Mutations in a minibinder against a Panagrolaimus davidi protein

The target was a metallo-beta-lactamase domain-containing protein from Panagrolaimus davidi, possibly a single domain of it.

Target sequence: MLLLFQSNSTFLTPNVKIIKTPGHTSEDISVIVSNTDKYGTIAISGDIFISDKDIDFPMMWKKFSHDIHEQEHSRRELICAANFIVPGHGKVFKVSSEIKNGVNCGNNENGRNHGFSRGRFN

Starting binder sequence: MSDDEGLSPEERRARIVVELLNQMSPDEQVELLARLASNRFPSFASRRSFLRRALRILLELARERGAAAA

Here is the predicted structure of the unmutated complex.
């Protein structure tokens, strides 16, 4: 419990994790909730995602970003971690396989998910 | 419970938030957290401000449930 405030990501409960996702401001966090019946894993992103439309229209978030490169990294982390995202200014949306592939979640990390990836990584 | 006297105020708030969240299903936890996001708070800017807001909302929910149950 005492370590919750000193790391880049920490679990508040077994199902609720806070992670640092900077970019819209210098200190943004997001909250990830897992094992939900309705959503599986869902990320509450604040304005890291303005709405579901900002995936196809990146200027919607870029024009308000404190650091575009940081925010892009934070967005990728959330896309790869979650089944659904609650954006700051819109309805919850599903993170489809197409969206995950678009940020290359299937690179080194997903390339290790079948068979030889995890414990046999060189 | 057993070691509250060693905690800073922020650690005590985190413990209360954790205890209250553990009494909720994951889907109820999402409803709480969506209330934070629906206000579009830049206060997702830090862990400390999140914990203060989460505690406030959890206490409001507890009061509402206490009033409804009574």
């Amino acid at each position: 419990m005492l370590l919750l405030f000193q790391s880049n990501s920490t679990f508040l409960t077994p199902n609720v994790k806070i992670i640092k996702t900077p970019g819209h401001t210098s200190e943004d966090i997001s909250v990830i909730v897992s094992n939900t019946d309705k959503y599986g894993t869902i990320a509450i992103s604040g304005d890291i995602f303005i709405s579901d439309k900002d995936i196809d229209f990146p200027m919607m978030w870029k024009k308000f970003s404190h650091d575009i490169h940081e925010q892009e990294h934070s967005r990728r982390e959330l896309i790869c971690a979650a089944n659904f995202i609650v954006p700051g200014h819109g309805k919850v949306f599903k993170v489809s396989s197409e969206i995950k592939n678009g940020v290359n979640c299937g690179n080194n990390e997903n390339g290790r998910n079948h068979g030889f990836s995890r414990g046999r990584f060189n | 419970m057993s070691d509250d006297e060693g905690l800073s105020p922020e650690e005590r708030r985190a413990r209360i938030v954790v205890e209250l969240l553990n009494q909720m299903s994951p889907d109820e936890q999402v409803e709480l957290l969506a209330r934070l996001a629906s206000n579009r708070f830049p206060s997702f800017a830090s862990r400390r401000s999140f914990l203060r807001r989460a505690l406030r909302i959890l206490l409001e929910l507890a009061r509402e449930r206490g009033a409804a149950a009574a």

Nothing was assayed; all structures and effects on binding were predicted by a model.

In round 1, the predicted outcome of the binder mutation A37→M was better engagement of the target. A37, in helix 2, had only grazed target I44, V86, P87 and G88. Methionine packed against target I44, while binder L33 and F44 lost contact with that residue. The longer, flexible side chain probably reached this nonpolar patch more effectively than alanine. The variant became the baseline.

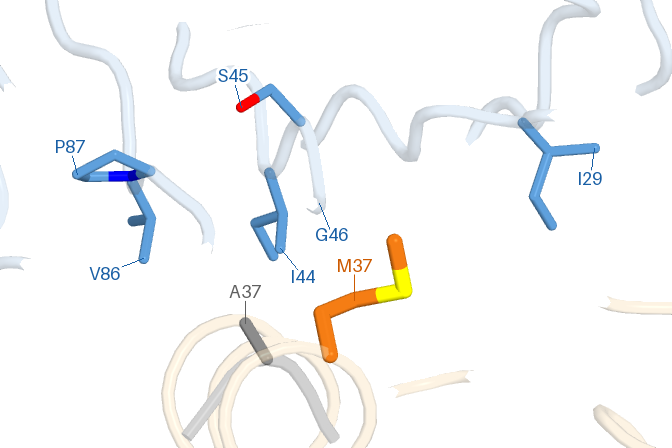
A37→M near target I29, I44, V86 and P87, with the old side chain in gray, the new one in orange and target residues in blue. Only one of the repeated predictions is pictured each time, with dashes for its possible hydrogen bonds; the discussion ignores those that don't recur across predictions.

Round 2 concerned A14→I, for which predicted binding held about level. In helix 1, A14 had no stable contact with the target, whereas isoleucine packed against target L4 and F5. This added hydrophobic contact brought no evident benefit, and the baseline was kept.

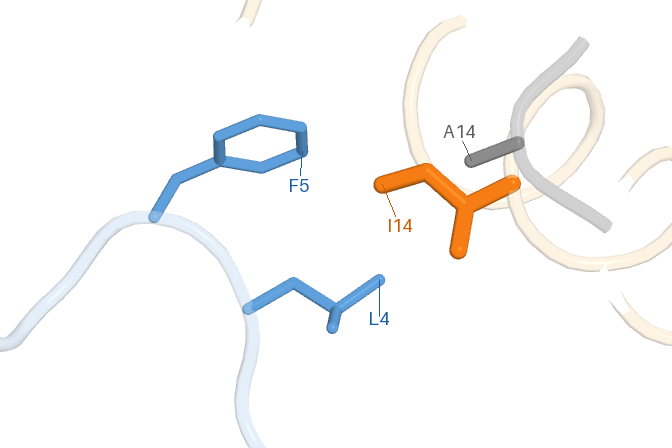
A14→I with target L4 and F5.

Round 3 examined A14→I + V18→S, which was predicted to help binding. I14 now lay against target L12. Binder V18 had packed on that leucine, and serine instead hydrogen-bonded to its backbone. Elsewhere, binder M37 reached target I29, binder A45 formed a backbone-to-backbone hydrogen bond with that same residue, and binder S46 met target E27. Binder L33 left target V16, and binder R47 left target F5. Since A14→I alone had been neutral, the serine probably mattered, by itself or together with I14, its small hydroxyl group suiting an accessible stretch of backbone. Both mutations entered the baseline.

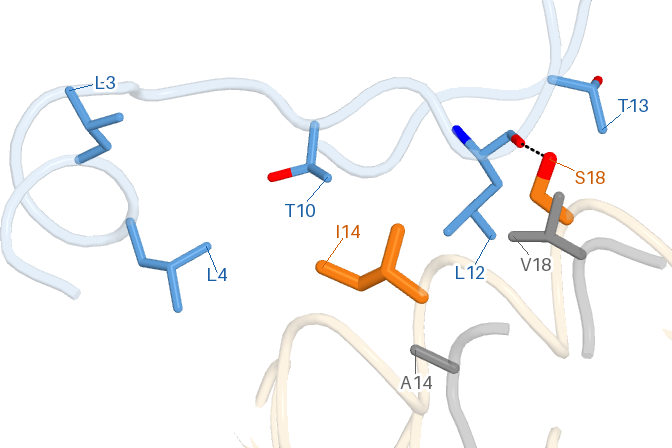
A14→I + V18→S near target T10, L12 and T13.

With D27→E + N39→D in round 4, predicted binding stayed close to the baseline. D27, in helix 2, had packed on target D37 and hydrogen-bonded to the backbone of target D37 and K38. Glutamate kept only the bond to D37 and still placed a negative charge near that acidic residue. Binder loop position 39 had no lasting contact in either form. Binder P26 lost target N35, and binder V30 lost target Y39. These losses were apparently tolerated, but neither mutation was retained.

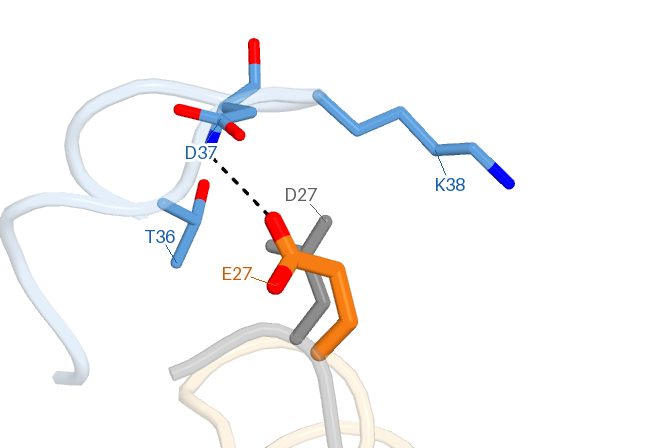
D27→E with target T36, D37 and K38.

In round 5, F50→V + L51→F weakened predicted binding. F50, in helix 3, had covered target I18, I29 and V31, and valine held none of them. F51 kept the leucine's contact with target I18 and added target M1. The binder shifted: its M37 moved from target I29 to V31, its A45 lost the backbone bond, and its S46 left target E27. A ring at position 51 apparently could not replace one at 50, although the mutations were not tested separately. The baseline stood.

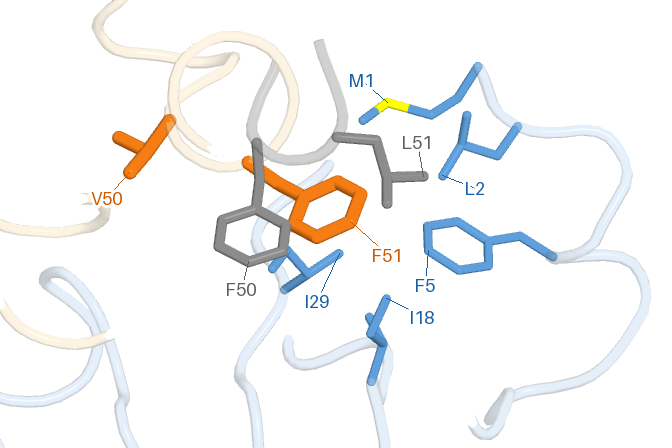
F50→V + L51→F near target M1, I18 and I29, with the old binder laid onto the new pose.

As for R13→L + A45→Q + E60→A in round 6, predicted binding suffered. Binder loop residue A45 had been bonded to the backbone of target I29, whereas glutamine in this variant only brushed target E27, D28 and I29. Binder positions 13, in helix 1, and 60, in helix 3, had no persistent contacts before or after. The lost bond may have contributed, but no single mutation could be blamed. All were discarded.

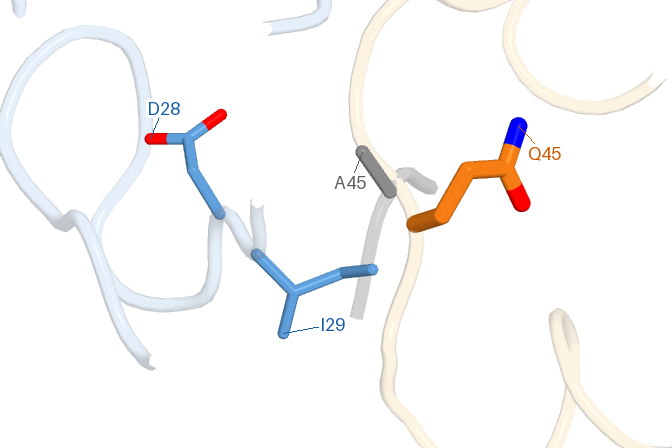
A45→Q with target D28 and I29.

The predicted outcome of S46→N in round 7 was essentially no change. Serine and asparagine both rested against target E27, suggesting that either small polar residue suited this binder loop position. The baseline was unchanged.

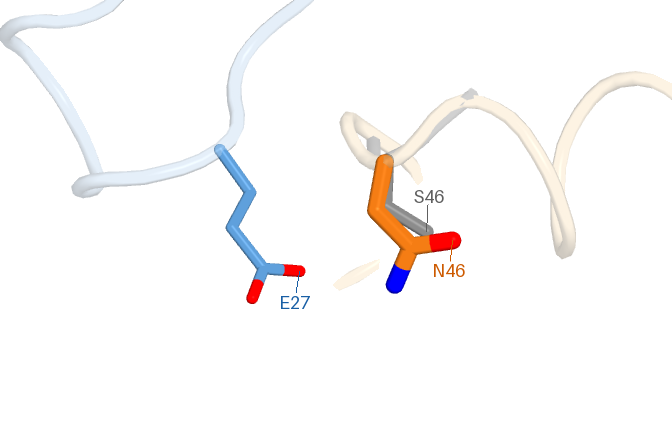
S46→N with target E27.

Round 8 concerned Q29→A + A34→I + S46→K, for which predicted binding worsened sharply. In helix 2, alanine removed the hydrogen bond from Q29 to target N15, while I34 added target I44 to the alanine's contact with target V86. K46 lost target E27 despite their opposite charges. The pose moved, bringing binder P26 onto target N15 and binder L33 onto target I44. However, binder M37 and A45 lost their hold on target I29, and binder R47 lost its hydrogen bond to target T10. Extra packing seemingly did not offset the lost polar anchors, and the variant was dropped.

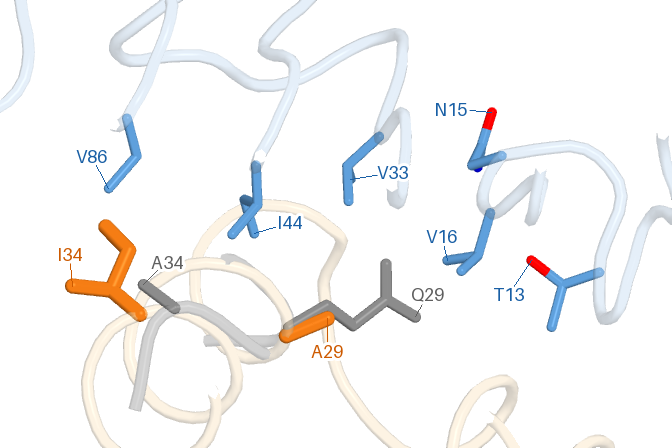
Q29→A + A34→I near target N15, V16, I44 and V86.

Round 9 examined P26→Q + R47→F, which was predicted to hurt binding. P26, in helix 2, had packed on target N35 and T36, and glutamine kept only T36. R47, in helix 3, had hydrogen-bonded to target T10 and packed on target I18. Phenylalanine spread over target M1, F5, T10 and I18 but could not form that bond. Binder L51 lost target I18, while binder M37 gained target V31. Either the missing bond or the loss of the rigid proline could have been responsible. The baseline was kept.

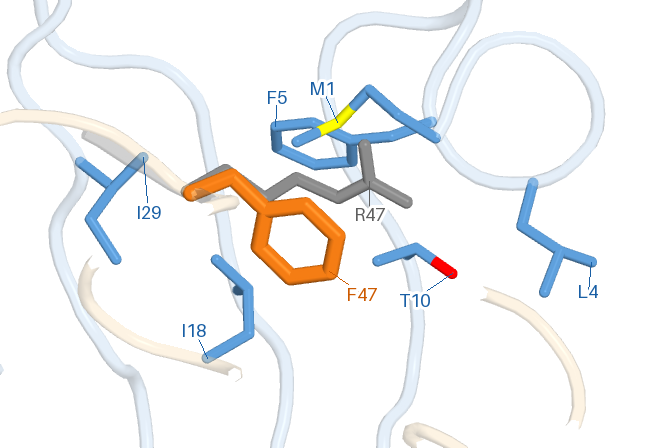
R47→F near target M1, F5, T10 and I18.

With F44→D + A45→Q + S46→N in round 10, predicted binding improved over the baseline. Binder position 44 had no stable contact before or after, so aspartate replaced a ring that was no longer engaging the target. Q45 preserved the backbone bond to target I29 and also packed against and hydrogen-bonded to target D47, whose carboxylate is a good partner for an amide. N46 only skimmed target E27 and I29. Binder N39 gained a backbone-to-backbone bond with target G88, while binder R47 left target I18. Because S46→N alone had been neutral and Q45 had not bonded in round 6, the benefit probably depended on context. All three mutations were carried forward.

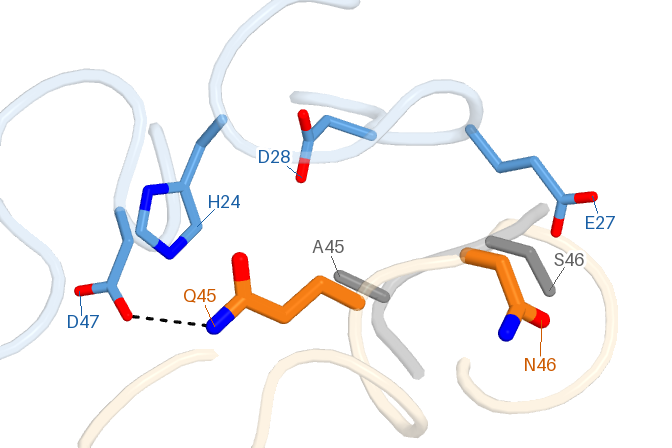
A45→Q + S46→N with target H24, E27, D28 and D47.

In round 11, R13→L + V17→L greatly weakened predicted binding. Binder position 13 again made no stable contact. V17, in helix 1, had packed on target L12, which the larger leucine only grazed. Farther away, binder A34 lost target V86, and the bonds from binder N39 to target G88 and binder Q45 to target D47 disappeared. Changes in helix 1 may thus have disturbed the seating of the whole binder. Neither was kept.

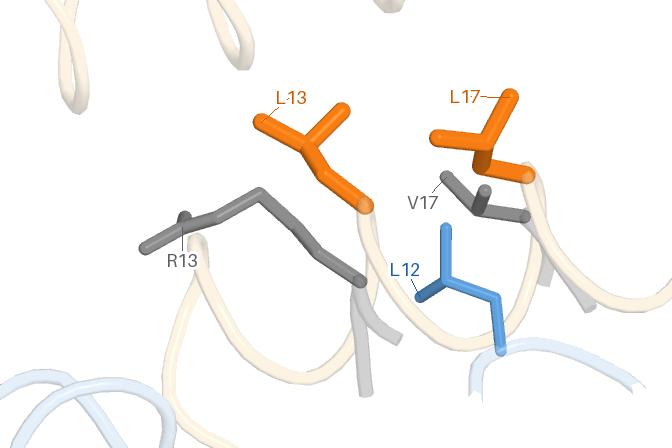
R13→L + V17→L with target L12.

As for D27→Y + R40→Q in round 12, predicted binding suffered badly. Tyrosine lost the contacts of binder D27, including its bonds to the backbone of target D37 and K38. Binder loop residue R40 had lightly touched target D47 and H89, whereas glutamine bonded to the backbone of target I29. The binder moved, separating its V17, L21 and P26 from target L12, T13 and N35, respectively. A carboxylate at position 27 may have been a useful anchor despite the nearby like charge, though R40→Q could also have caused the shift. The baseline stood.

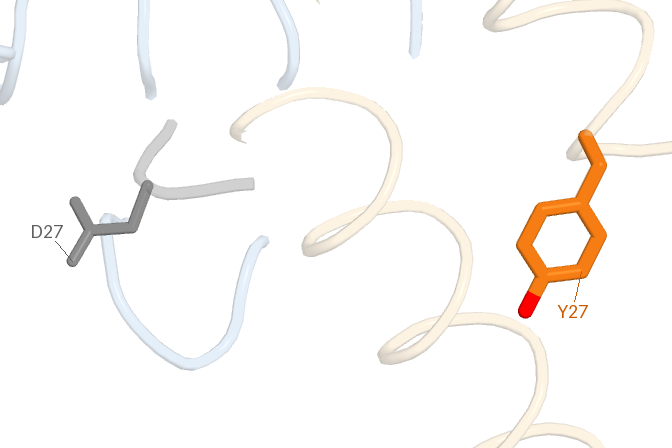
D27→Y with the old binder laid onto the new pose and no target residue near enough to be drawn.

The predicted outcome of L21→F + Q29→S + N39→P in round 13 was a loss of binding. In helix 1, F21 kept target L12 but lost target T13. The shorter S29 gave up the bond to target N15 and barely reached target V16. P39, which has no backbone NH, packed on target G88 and H89 without the former backbone bond. Binder P26 gained target N15 and binder L33 gained target V31 and I44, while binder A34 and L51 lost target V86 and I18, respectively. Packing again seemed a poor substitute for hydrogen bonds, and the variant was set aside.

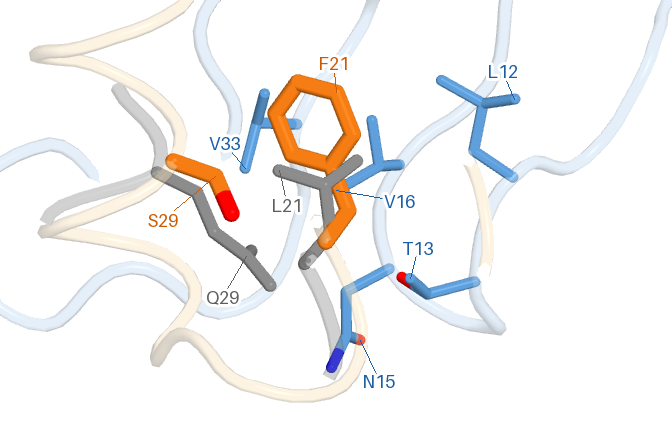
L21→F + Q29→S near target L12, T13, N15 and V16.

Round 14 concerned E5→A, for which predicted binding held about steady. This binder loop position had no lasting target contact in either form, and binder N46 settling against target E27 made no evident difference. The mutation was not adopted.

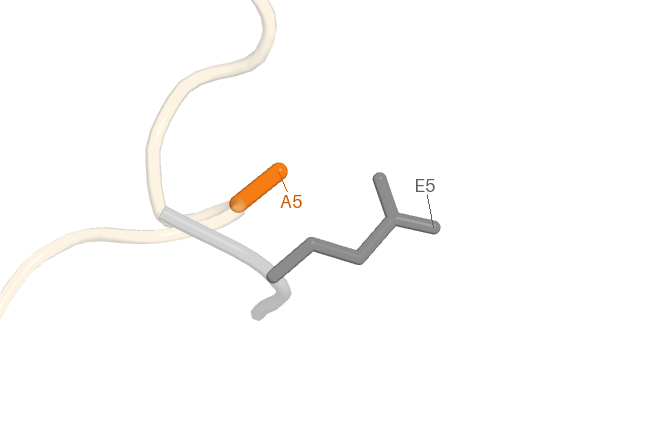
E5→A, with no target residue near enough to be drawn.

Round 15 examined M37→V + N46→L, which was predicted to hurt binding severely. Binder M37 had spanned target I29 and I44, whereas the shorter valine reached only I44. L46 merely brushed the acidic target E27, an unlikely partner for leucine. Binder A34 moved from target V86 to I44, binder V30 lost target Y39, and binder N39 lost its bond to target G88. The reach of methionine may have mattered, but its effect was not separated from that of N46→L. The baseline was retained.

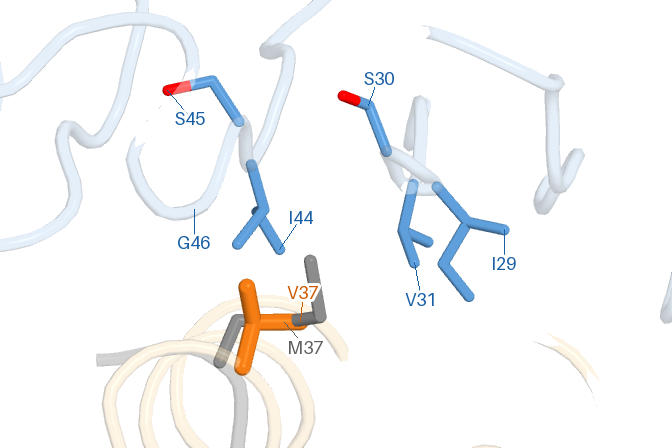
M37→V near target I29, V31 and I44.

With R13→L + V17→L + N22→Q in round 16, predicted binding fell far below the baseline. In helix 1, L13 made no stable contact, while L17 and Q22 packed on target L12 and T13 as their predecessors had. Binder L33 gained target V31, but binder V30, A34 and N39 lost their links to target Y39, V86 and G88, respectively. Contacts at the mutated sites did not explain the decline, which resembled that in round 11. The variant was discarded.

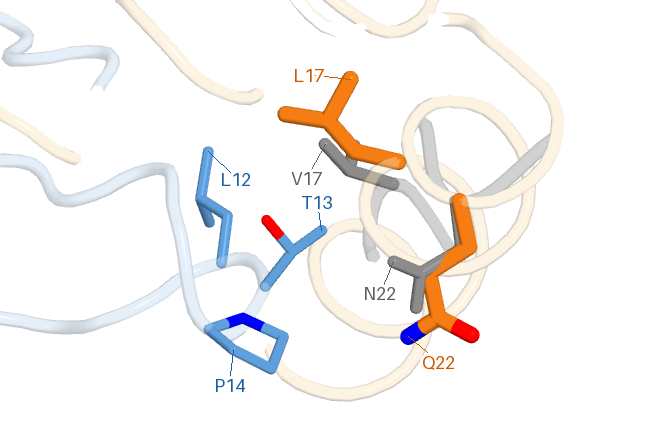
V17→L + N22→Q with target L12, T13 and P14.

In round 17, L21→Y + N46→L greatly weakened predicted binding. The model could not place this variant reliably, so its contacts could not be interpreted. Binder L21 had packed on target L12 and T13, where tyrosine may have been too bulky, but N46→L had also been part of the decline in round 15. The baseline stood.

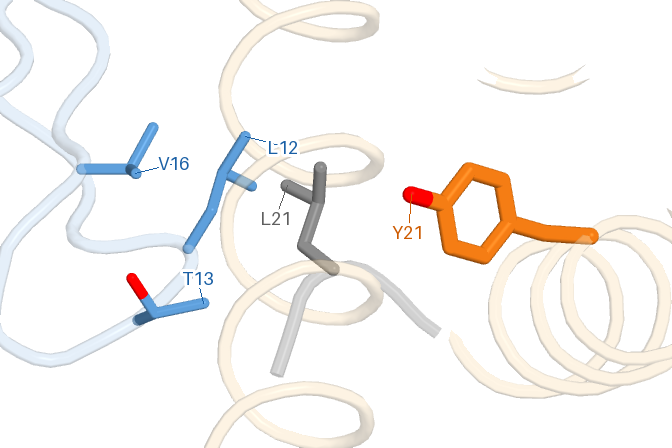
L21→Y near target L12, T13 and V16, with the variant laid onto the earlier design's pose.

As for M37→R + Q45→R in round 18, predicted binding suffered heavily. Binder R37 left the hydrophobic target I29 and I44 and only skimmed target P87 and G88. Binder R45 lost the bonds to target I29 and D47 and grazed target E27, forming no salt bridge. Binder L51 replaced V17 on target L12, and binder N39 lost its bond to target G88. Charge probably suited the nonpolar site poorly, though either arginine could have been harmful. Neither was kept.

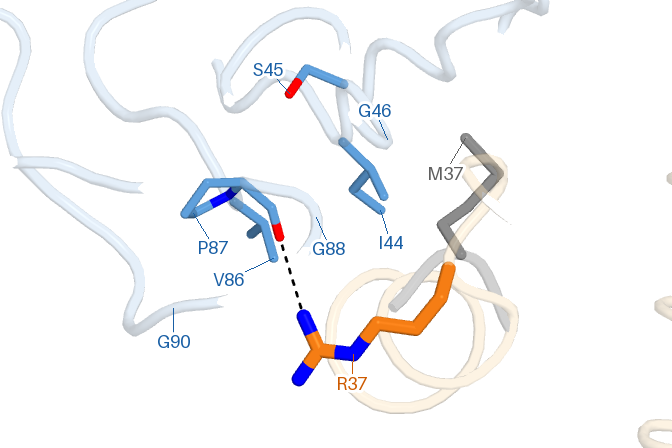
M37→R near target I44, V86, P87 and G88.

The predicted outcome of E60→A in round 19 was little or no change, and the baseline was kept. Neither side chain had a stable contact with the target. This suggested that the decline in round 6 had come from R13→L, A45→Q or the combination.

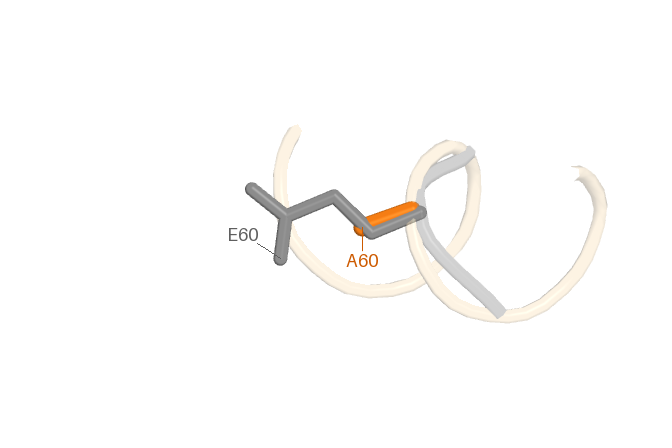
E60→A, with no target residue near enough to be drawn.

The best design was that of round 10, carrying A14→I + V18→S + A37→M + F44→D + A45→Q + S46→N. Its interface was modelled with confidence, and its predicted binding was far better than that of the starting binder.

Final binder sequence: MSDDEGLSPEERRIRIVSELLNQMSPDEQVELLARLMSNRFPSDQNRRSFLRRALRILLELARERGAAAA

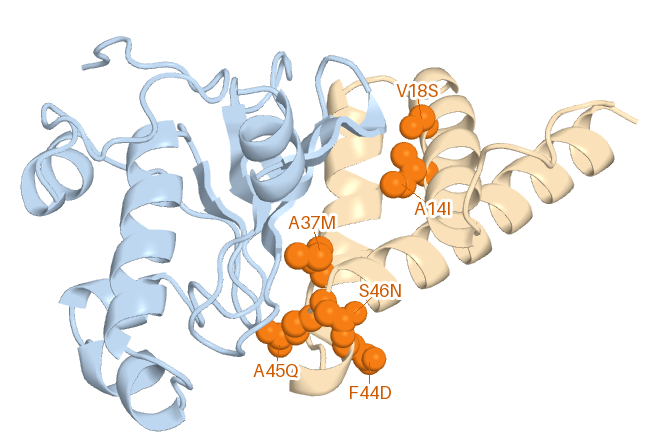
The final complex, with the target in pale blue, the binder in pale orange and side chains that differ from the start as orange spheres.

Overall, the predictions favored hydrophobic packing on the target's strands, surrounded by hydrogen bonds, many of them to its backbone. The packing came from a long, flexible nonpolar residue at binder position 37 on target I29 and I44, and an aromatic ring at 50 on target I18, I29 and V31. Smaller aliphatic residues completed it: binder V17 and L21 on target L12, binder V30 on target V33, Y39 and I42, binder A34 on target V86, and binder L51 on target I18.

The favored polar groups were a hydroxyl at binder position 18 for the backbone of target L12, a carboxylate at 27 for the backbone of target D37 and K38, amides at 29 and 45 for target N15 and D47, and arginine at 47 for target T10. The binder's backbone at 39 and 45 paired with target G88 and I29.

The predictions disfavored variants that traded these bonds for packing, shrank binder F50, put valine or arginine at 37, placed a ring at 21, or put leucine or lysine at 46. Every variant with R13→L also fared worse, for reasons its contacts did not reveal. These mutations were all made in combination, so they identify risks rather than established individual effects.